Side-chain substitutions in a minibinder for the self-protective colicin-like immunity protein

The target was the self-protective colicin-like immunity protein.

Target sequence: MSEKFSSLNEAIMNLVEKIRLADDLNKEDIDDLYLQLEKFCDLYEGEEVVPKETAYGFFVLHDNLEGALKHTSGSDLKLISNVNSKVNEYIERIF

Starting binder sequence: SSSGERVAVPLSAARLFESAARYLAGTDIEVGAEAFADVEVDPDDEDDVSALAERMVRYFSERVGPLPPFDFEILKRIGRRFIVRAGRAERAQ

The two are predicted to dock like this:
């Protein structure tokens, strides 16, 4: 069964999938996530509510990035840290 | 290399998938991953892999409790990757 999900939630799922499988994060997935986060911020600027499914996606994304920081070493640590920091900035803009 | 041959899903792969499902569902209840030990799949057939992954997630969700749609989809995607990796490794043996 295929659920219909927003482009932002698709980007979140793609990144979380790789984190959970301990796959290398690639630039294309990261760039798509940032694009979708920018679009979401543009759409919901000034709104008092957000879709529940998107809010849940943010919690899942945050939890998995924090977990990855605990379990990543070497060169990948800087990449994960930068992604985590950028995602936190978007969350602060939205909430 | 790929031959298109169907292979049995190793029990170890089914247990790893079960572990991921339990983690996302927030439960420590064991579910019968061995129900999938002899299930065959063509790891290069995306439809075959996706159907098996969805069947596994449904089987686990019936036992660990209802999953939010988002978690169901994440588990299905993780399951697909496990099935492909394990199936290709079995075929290479």
């Amino acid at each position: 069964m295929s659920e219909k999900f927003s482009s932002l939630n698709e980007a979140i799922m793609n990144l979380v999938e790789k984190i959970r499988l301990a796959d290398d994060l690639n630039k294309e997935d990261i760039d798509d996530l940032y694009l979708q986060l920018e679009k979401f911020c543009d759409l919901y600027e000034g709104e008092e509510v957000v879709p529940k499914e998107t809010a849940y996606g943010f919690f899942v994304l945050h939890d998995n990035l924090e977990g990855a920081l605990k379990h990543t070493s070497g060169s990948d640590l800087k990449l994960i840290s930068n992604v985590n920091s950028k995602v936190n900035e978007y969350i602060e803009r939205i909430f | 290399s790929s031959s298109g041959e169907r292979v049995a899903v190793p029990l170890s792969a089914a247990r790893l998938f079960e572990s991921a499902a339990r983690y996302l569902a927030g439960t420590d209840i064991e579910v019968g991953a061995e129900a999938f030990a002899d299930v065959e799949v063509d790891p290069d057939d995306e439809d075959d892999v996706s159907a098996l992954a969805e069947r596994m997630v449904r089987y686990f969700s019936e036992r660990v409790g209802p999953l939010p749609p988002f978690d169901f989809e994440i588990l299905k995607r993780i399951g697909r990757r496990f099935i492909v990796r394990a199936g290709r490794a079995e075929r290479a043996q």

All structures were computed, and every statement about binding is a prediction drawn from a modeled interface, not a measurement.

1. A20→N, in the binder's first helix, greatly increased predicted affinity. Alanine had made no lasting contact, whereas asparagine lay against target R20 and formed a hydrogen bond with it. Its short amide probably supplied both the reach and the acceptor oxygen that alanine lacked. Binder R85 also gained contact with target L21. This variant became the working design.

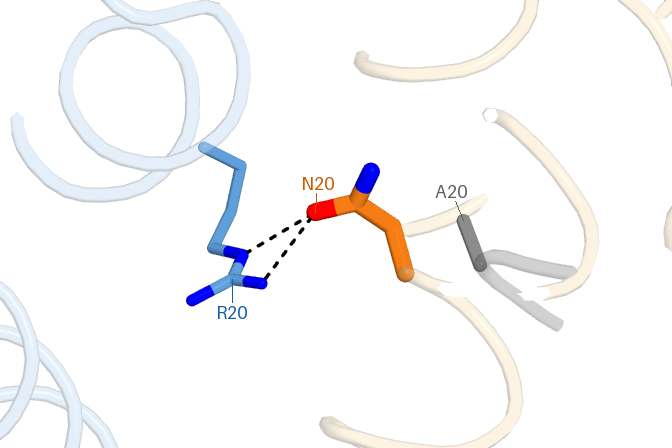
A20→N beside target R20, with the old side chain in gray, the new one in orange and the target in blue. In every panel, a dashed line is a polar contact in that particular model; the text counts only contacts that most of the models share.

2. With R81→W, in the third helix, predicted binding was much weaker. Arginine had formed salt bridges with target E17 and D23 and rested against E17 and L21, although it lay near the positive charge of K18. Tryptophan kept only the L21 contact, and binder R85 lost its hold on L21 and D23 as well. The bulky, neutral ring apparently disrupted a shared network of charge pairs, and R81 was retained.

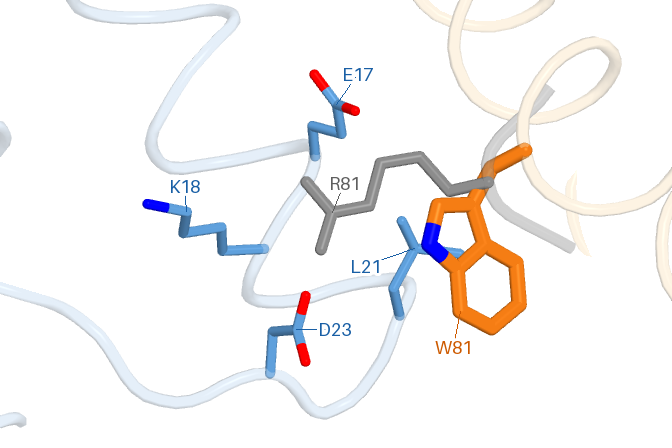
R81→W with target E17, K18, L21 and D23.

3. R85→M, one turn farther along, was predicted to impair binding severely. Arginine had paired with target D23, touched L21 and donated a hydrogen bond to the L21 backbone. The methionine variant could not be placed reliably on the target, so its contacts were unknown, but a thioether can replace neither polar interaction. The working design was unchanged.

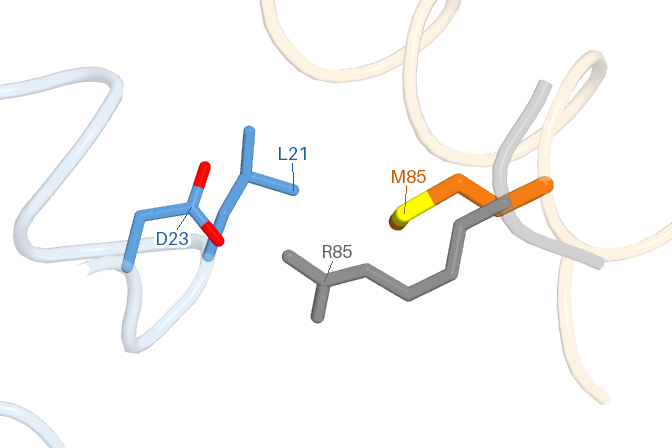
R85→M with target L21 and D23.

4. Predicted affinity decreased with R77→N in the third helix. Arginine had lain along target M13 and formed a salt bridge with E10. Asparagine gave up both for packing and a hydrogen bond with target E17, while binder R81 lost its own packing and salt bridge there. A neutral hydrogen bond was probably poor compensation for the lost charge pairs, and the substitution was dropped.

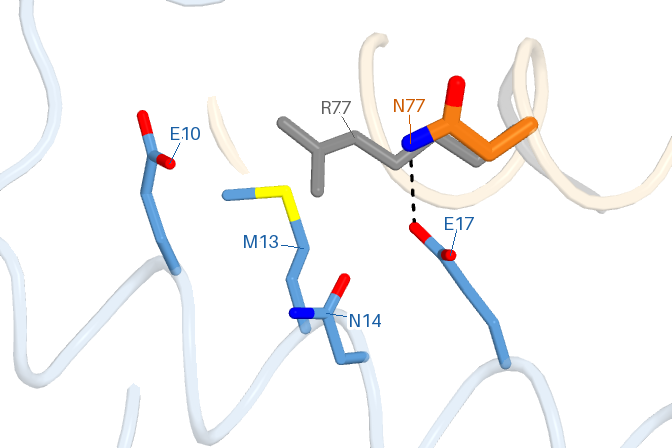
R77→N with target E10, M13, N14 and E17.

5. R85→H gave much lower predicted affinity. The arginine's links to target L21 and D23 disappeared, and histidine formed no stable contact in their place. Although polar, histidine is shorter and mostly uncharged at neutral pH, which suggests that polarity alone was insufficient here. Arginine stayed.

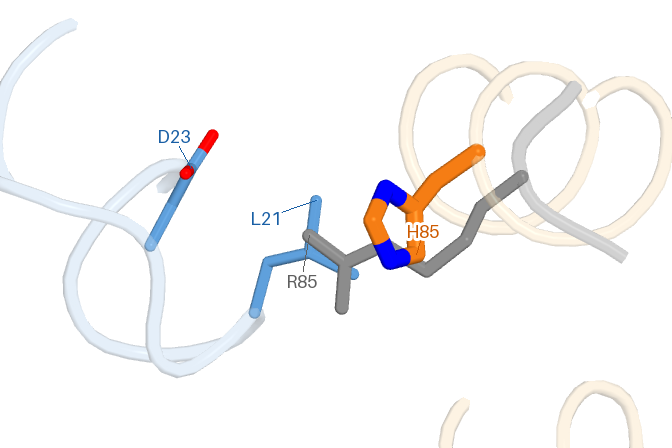
R85→H with target L21 and D23.

6. Predicted binding was reduced by K76→Y in the third helix. Lysine had only grazed target M1, and tyrosine found no consistent partner. Binder R81 no longer lay close to target K18, which should if anything have eased repulsion. The contacts therefore did not explain the decline. K76 was kept.

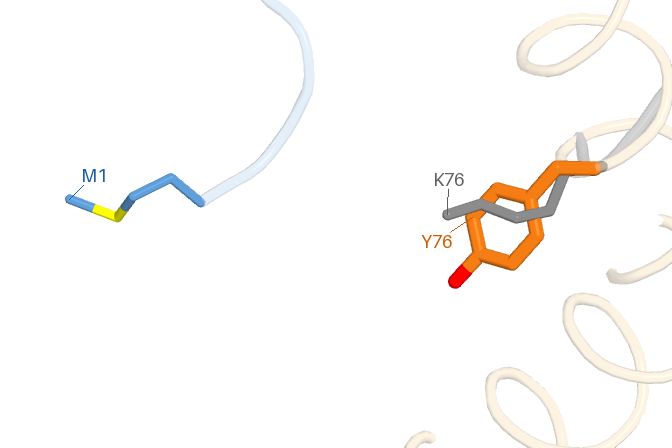
K76→Y with target M1.

7. N20→W sharply decreased predicted affinity and was set aside. It removed the amide that had hydrogen-bonded to target R20, and the model gave no dependable arrangement for the new complex. The indole may have been too large for the site, and it has no comparable acceptor to offer an arginine.

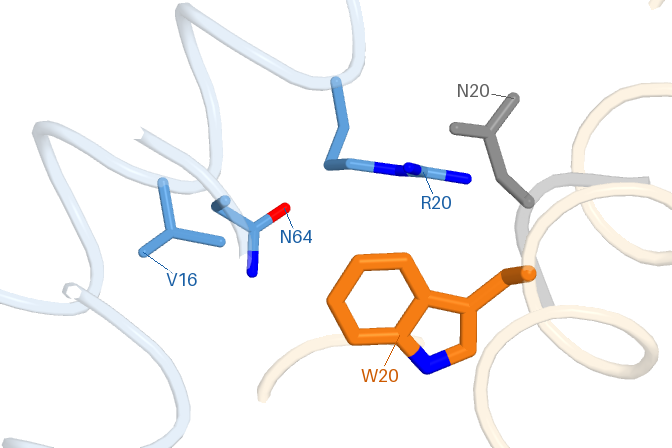
Binder N20→W with target V16, R20 and N64.

8. L24→P, in the first helix, was predicted to impair binding. Leucine had made only glancing contact with target R20, V60 and N64, and proline made none that persisted. Because proline lacks the backbone amide hydrogen used in helical bonding, the cost may have come more from disturbing the helix than from losing those contacts. Leucine remained.

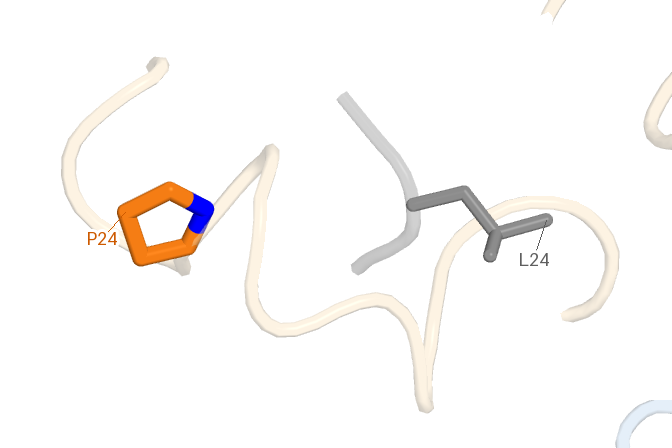
L24→P, with the old binder laid onto the new pose and no target residue near enough to draw.

9. For N20→Y, predicted binding was far weaker. Asparagine's packing and hydrogen bond with target R20 were given up, and the variant's position on the target was uncertain. As in step 7, a large aromatic group seemed a poor replacement for a compact amide, and the working design kept N20.

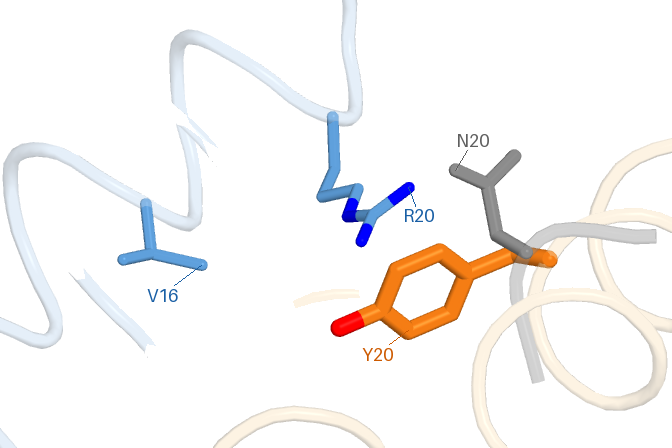
Binder N20→Y with target V16 and R20.

10. A large decrease in predicted affinity followed F70→S, near the start of the third helix. The phenyl ring had nestled among target F5, N9, I12, M13, Y56, G57 and V60. No trustworthy complex emerged with serine, but so small and polar a side chain would probably leave this mostly hydrophobic pocket unfilled. F70 was retained.

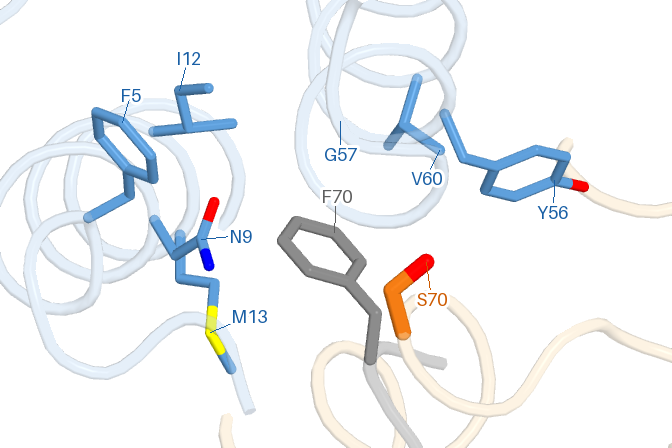
F70→S with target F5, N9, I12, M13, Y56, G57 and V60.

11. E73→R, a charge reversal in the third helix, lowered predicted affinity. Glutamate had rested against target F5 and M13. Arginine kept M13, lost F5 and formed a salt bridge with target E53. Binder F70 also reached E53, and binder R77 paired with target E17. The lost packing, or added positive charge near binder K76 and R77, may have outweighed these gains. The substitution was not carried forward.

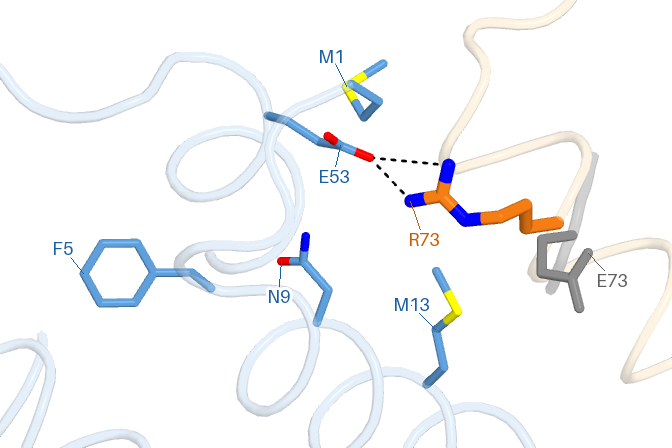
E73→R with target M1, F5, N9, M13 and E53.

12. Predicted binding was greatly reduced with N20→R. Where asparagine had hydrogen-bonded to target R20, the binder now presented an arginine of its own. Repulsion was plausible, although the complex was too uncertain to show it. Since tryptophan and tyrosine had fared similarly, excess size or loss of the amide may also have mattered. Asparagine stayed.

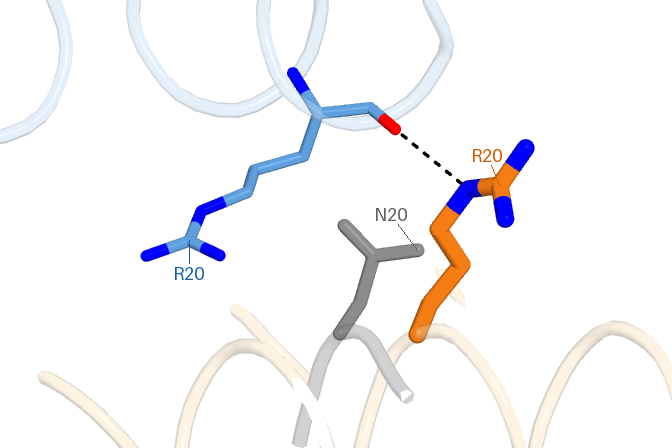
Binder N20→R with target R20.

13. R85→F weakened predicted binding and was not adopted. Phenylalanine settled against no target residue, forfeiting the D23 salt bridge and both interactions with L21. The penalty was smaller than with methionine or histidine, for reasons the contacts did not reveal, but all three results suggested a need for arginine's long, charged side chain.

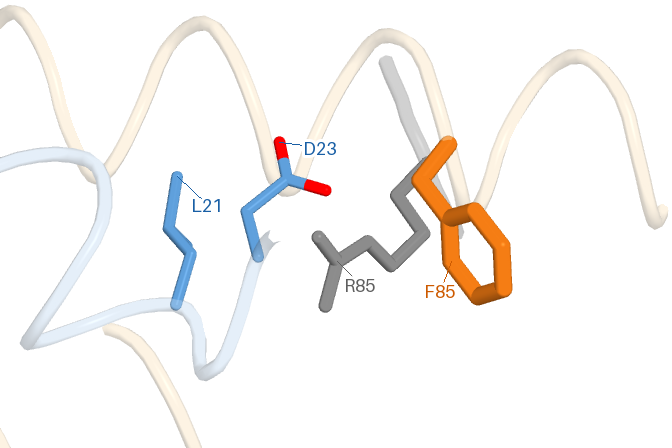
R85→F with target L21 and D23.

14. I74→L, in the third helix, was predicted to improve binding. Isoleucine had contacted target M13, V16 and E17, and leucine kept M13 and V16. Elsewhere, binder Y23 gained packing against target D63 and a hydrogen bond to N64, and binder R77 came against target E17. Moving the side-chain branch away from the backbone may have let the helices seat more favorably, and leucine also suits a helix better. The variant became the working design.

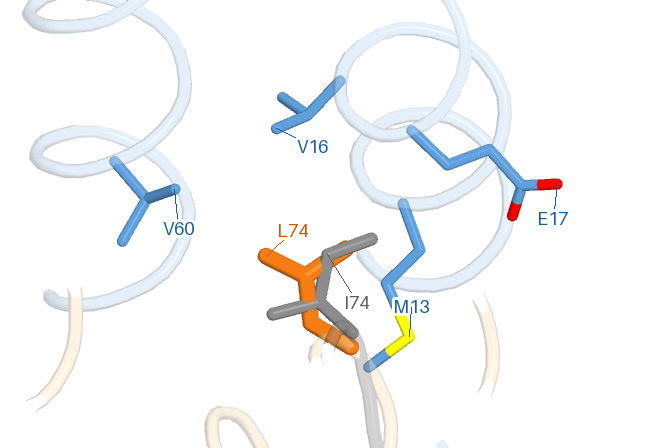
I74→L with target M13, V16, E17 and V60.

15. Predicted affinity was higher with F82→I, also in the third helix. Both side chains lay against target L21. Binder L74 gained contact with target E17, while Y23 lost its contacts with target D63 and N64 and R85 lost its packing against L21. A smaller aliphatic group may have fitted L21 more comfortably, but the contacts gave no clear reason for the gain. I82 joined N20 and L74 in the working design.

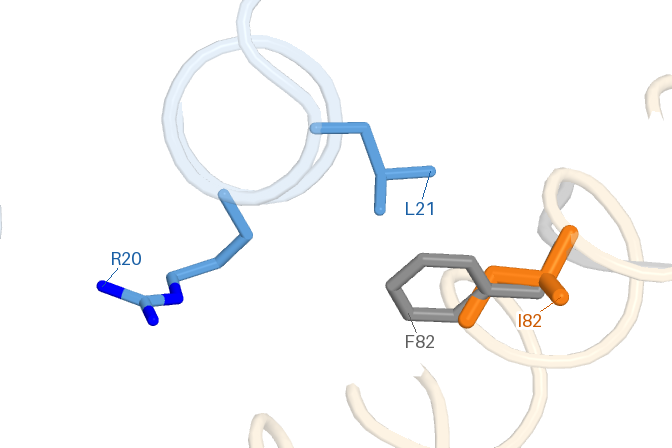
F82→I with target R20 and L21.

16. L16→V, in the first helix, left predicted binding essentially unchanged. Leucine had packed against target L21, which the shorter valine only brushed. Binder R77 and R81 lost packing against target E17, and R85 lost its hydrogen bond to the L21 backbone. These losses were apparently tolerable with the salt bridges intact. The working design kept L16.

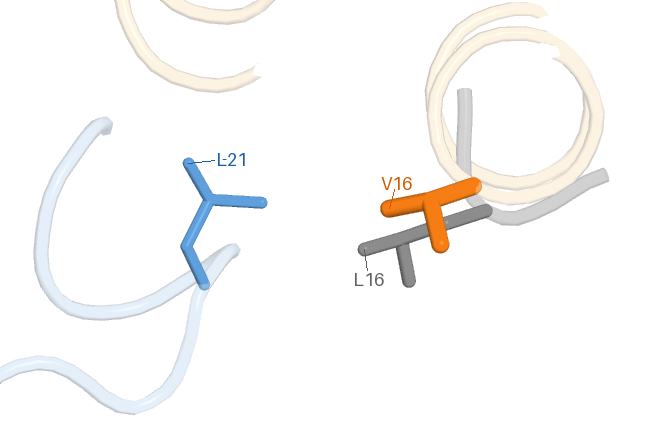
L16→V with target L21.

17. I78→Y, in the middle of the third helix, made predicted binding much weaker. Isoleucine had fitted against target E17, R20 and L21, whereas tyrosine reached only E17 and R20. Binder L74 lost contact with E17, although R77 gained a salt bridge there and F70 gained contact with target F5. The long ring probably suited this space less well than a compact aliphatic group, but the contacts only partly explained so large a penalty. I78 was retained.

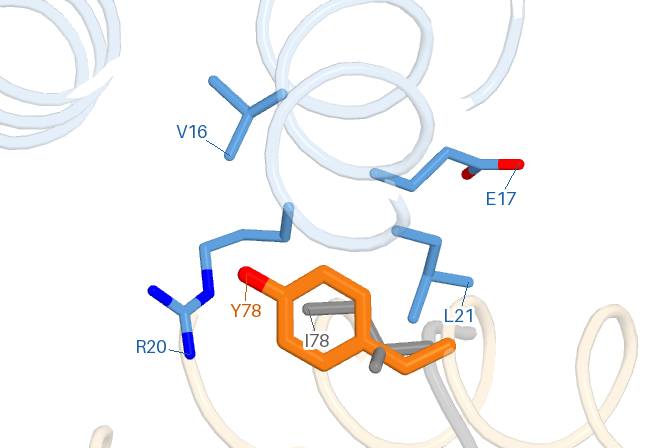
I78→Y with target V16, E17, R20 and L21.

The best design in the series carried A20→N/I74→L/F82→I. Its predicted affinity was much higher than that of the starting binder, and its interface was modeled with confidence.

Final binder sequence: SSSGERVAVPLSAARLFESNARYLAGTDIEVGAEAFADVEVDPDDEDDVSALAERMVRYFSERVGPLPPFDFELLKRIGRRIIVRAGRAERAQ

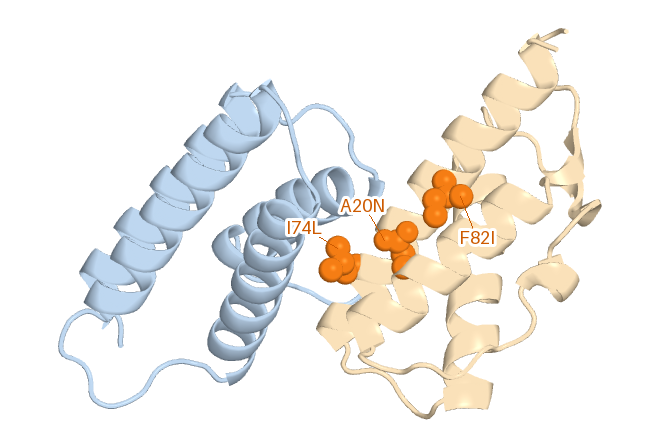
The whole final complex, with the target in pale blue, the binder in pale orange and the side chains that differ from the start as orange spheres.

The predictions favored a binder whose third helix carried most of the interface. At one end, a large hydrophobic ring, F70, filled the pocket around target M13, Y56, G57 and V60. Farther along, aliphatic side chains were preferred: leucine at 74 against target M13 and V16, and isoleucine at 78 and 82 against target L21. Arginines at 77, 81 and 85 paired with the target's acidic E10, E17 and D23. In the first helix, position 20 favored a small amide able to hydrogen-bond with target R20, while position 16 accepted leucine or valine.

The predictions disfavored bulky residues at binder position 20, serine at 70, tyrosine at 78 and every tested replacement of those three arginines. They also argued against proline at 24 and tyrosine at 76, although these positions scarcely met the target, and against arginine at 73 despite its added salt bridge.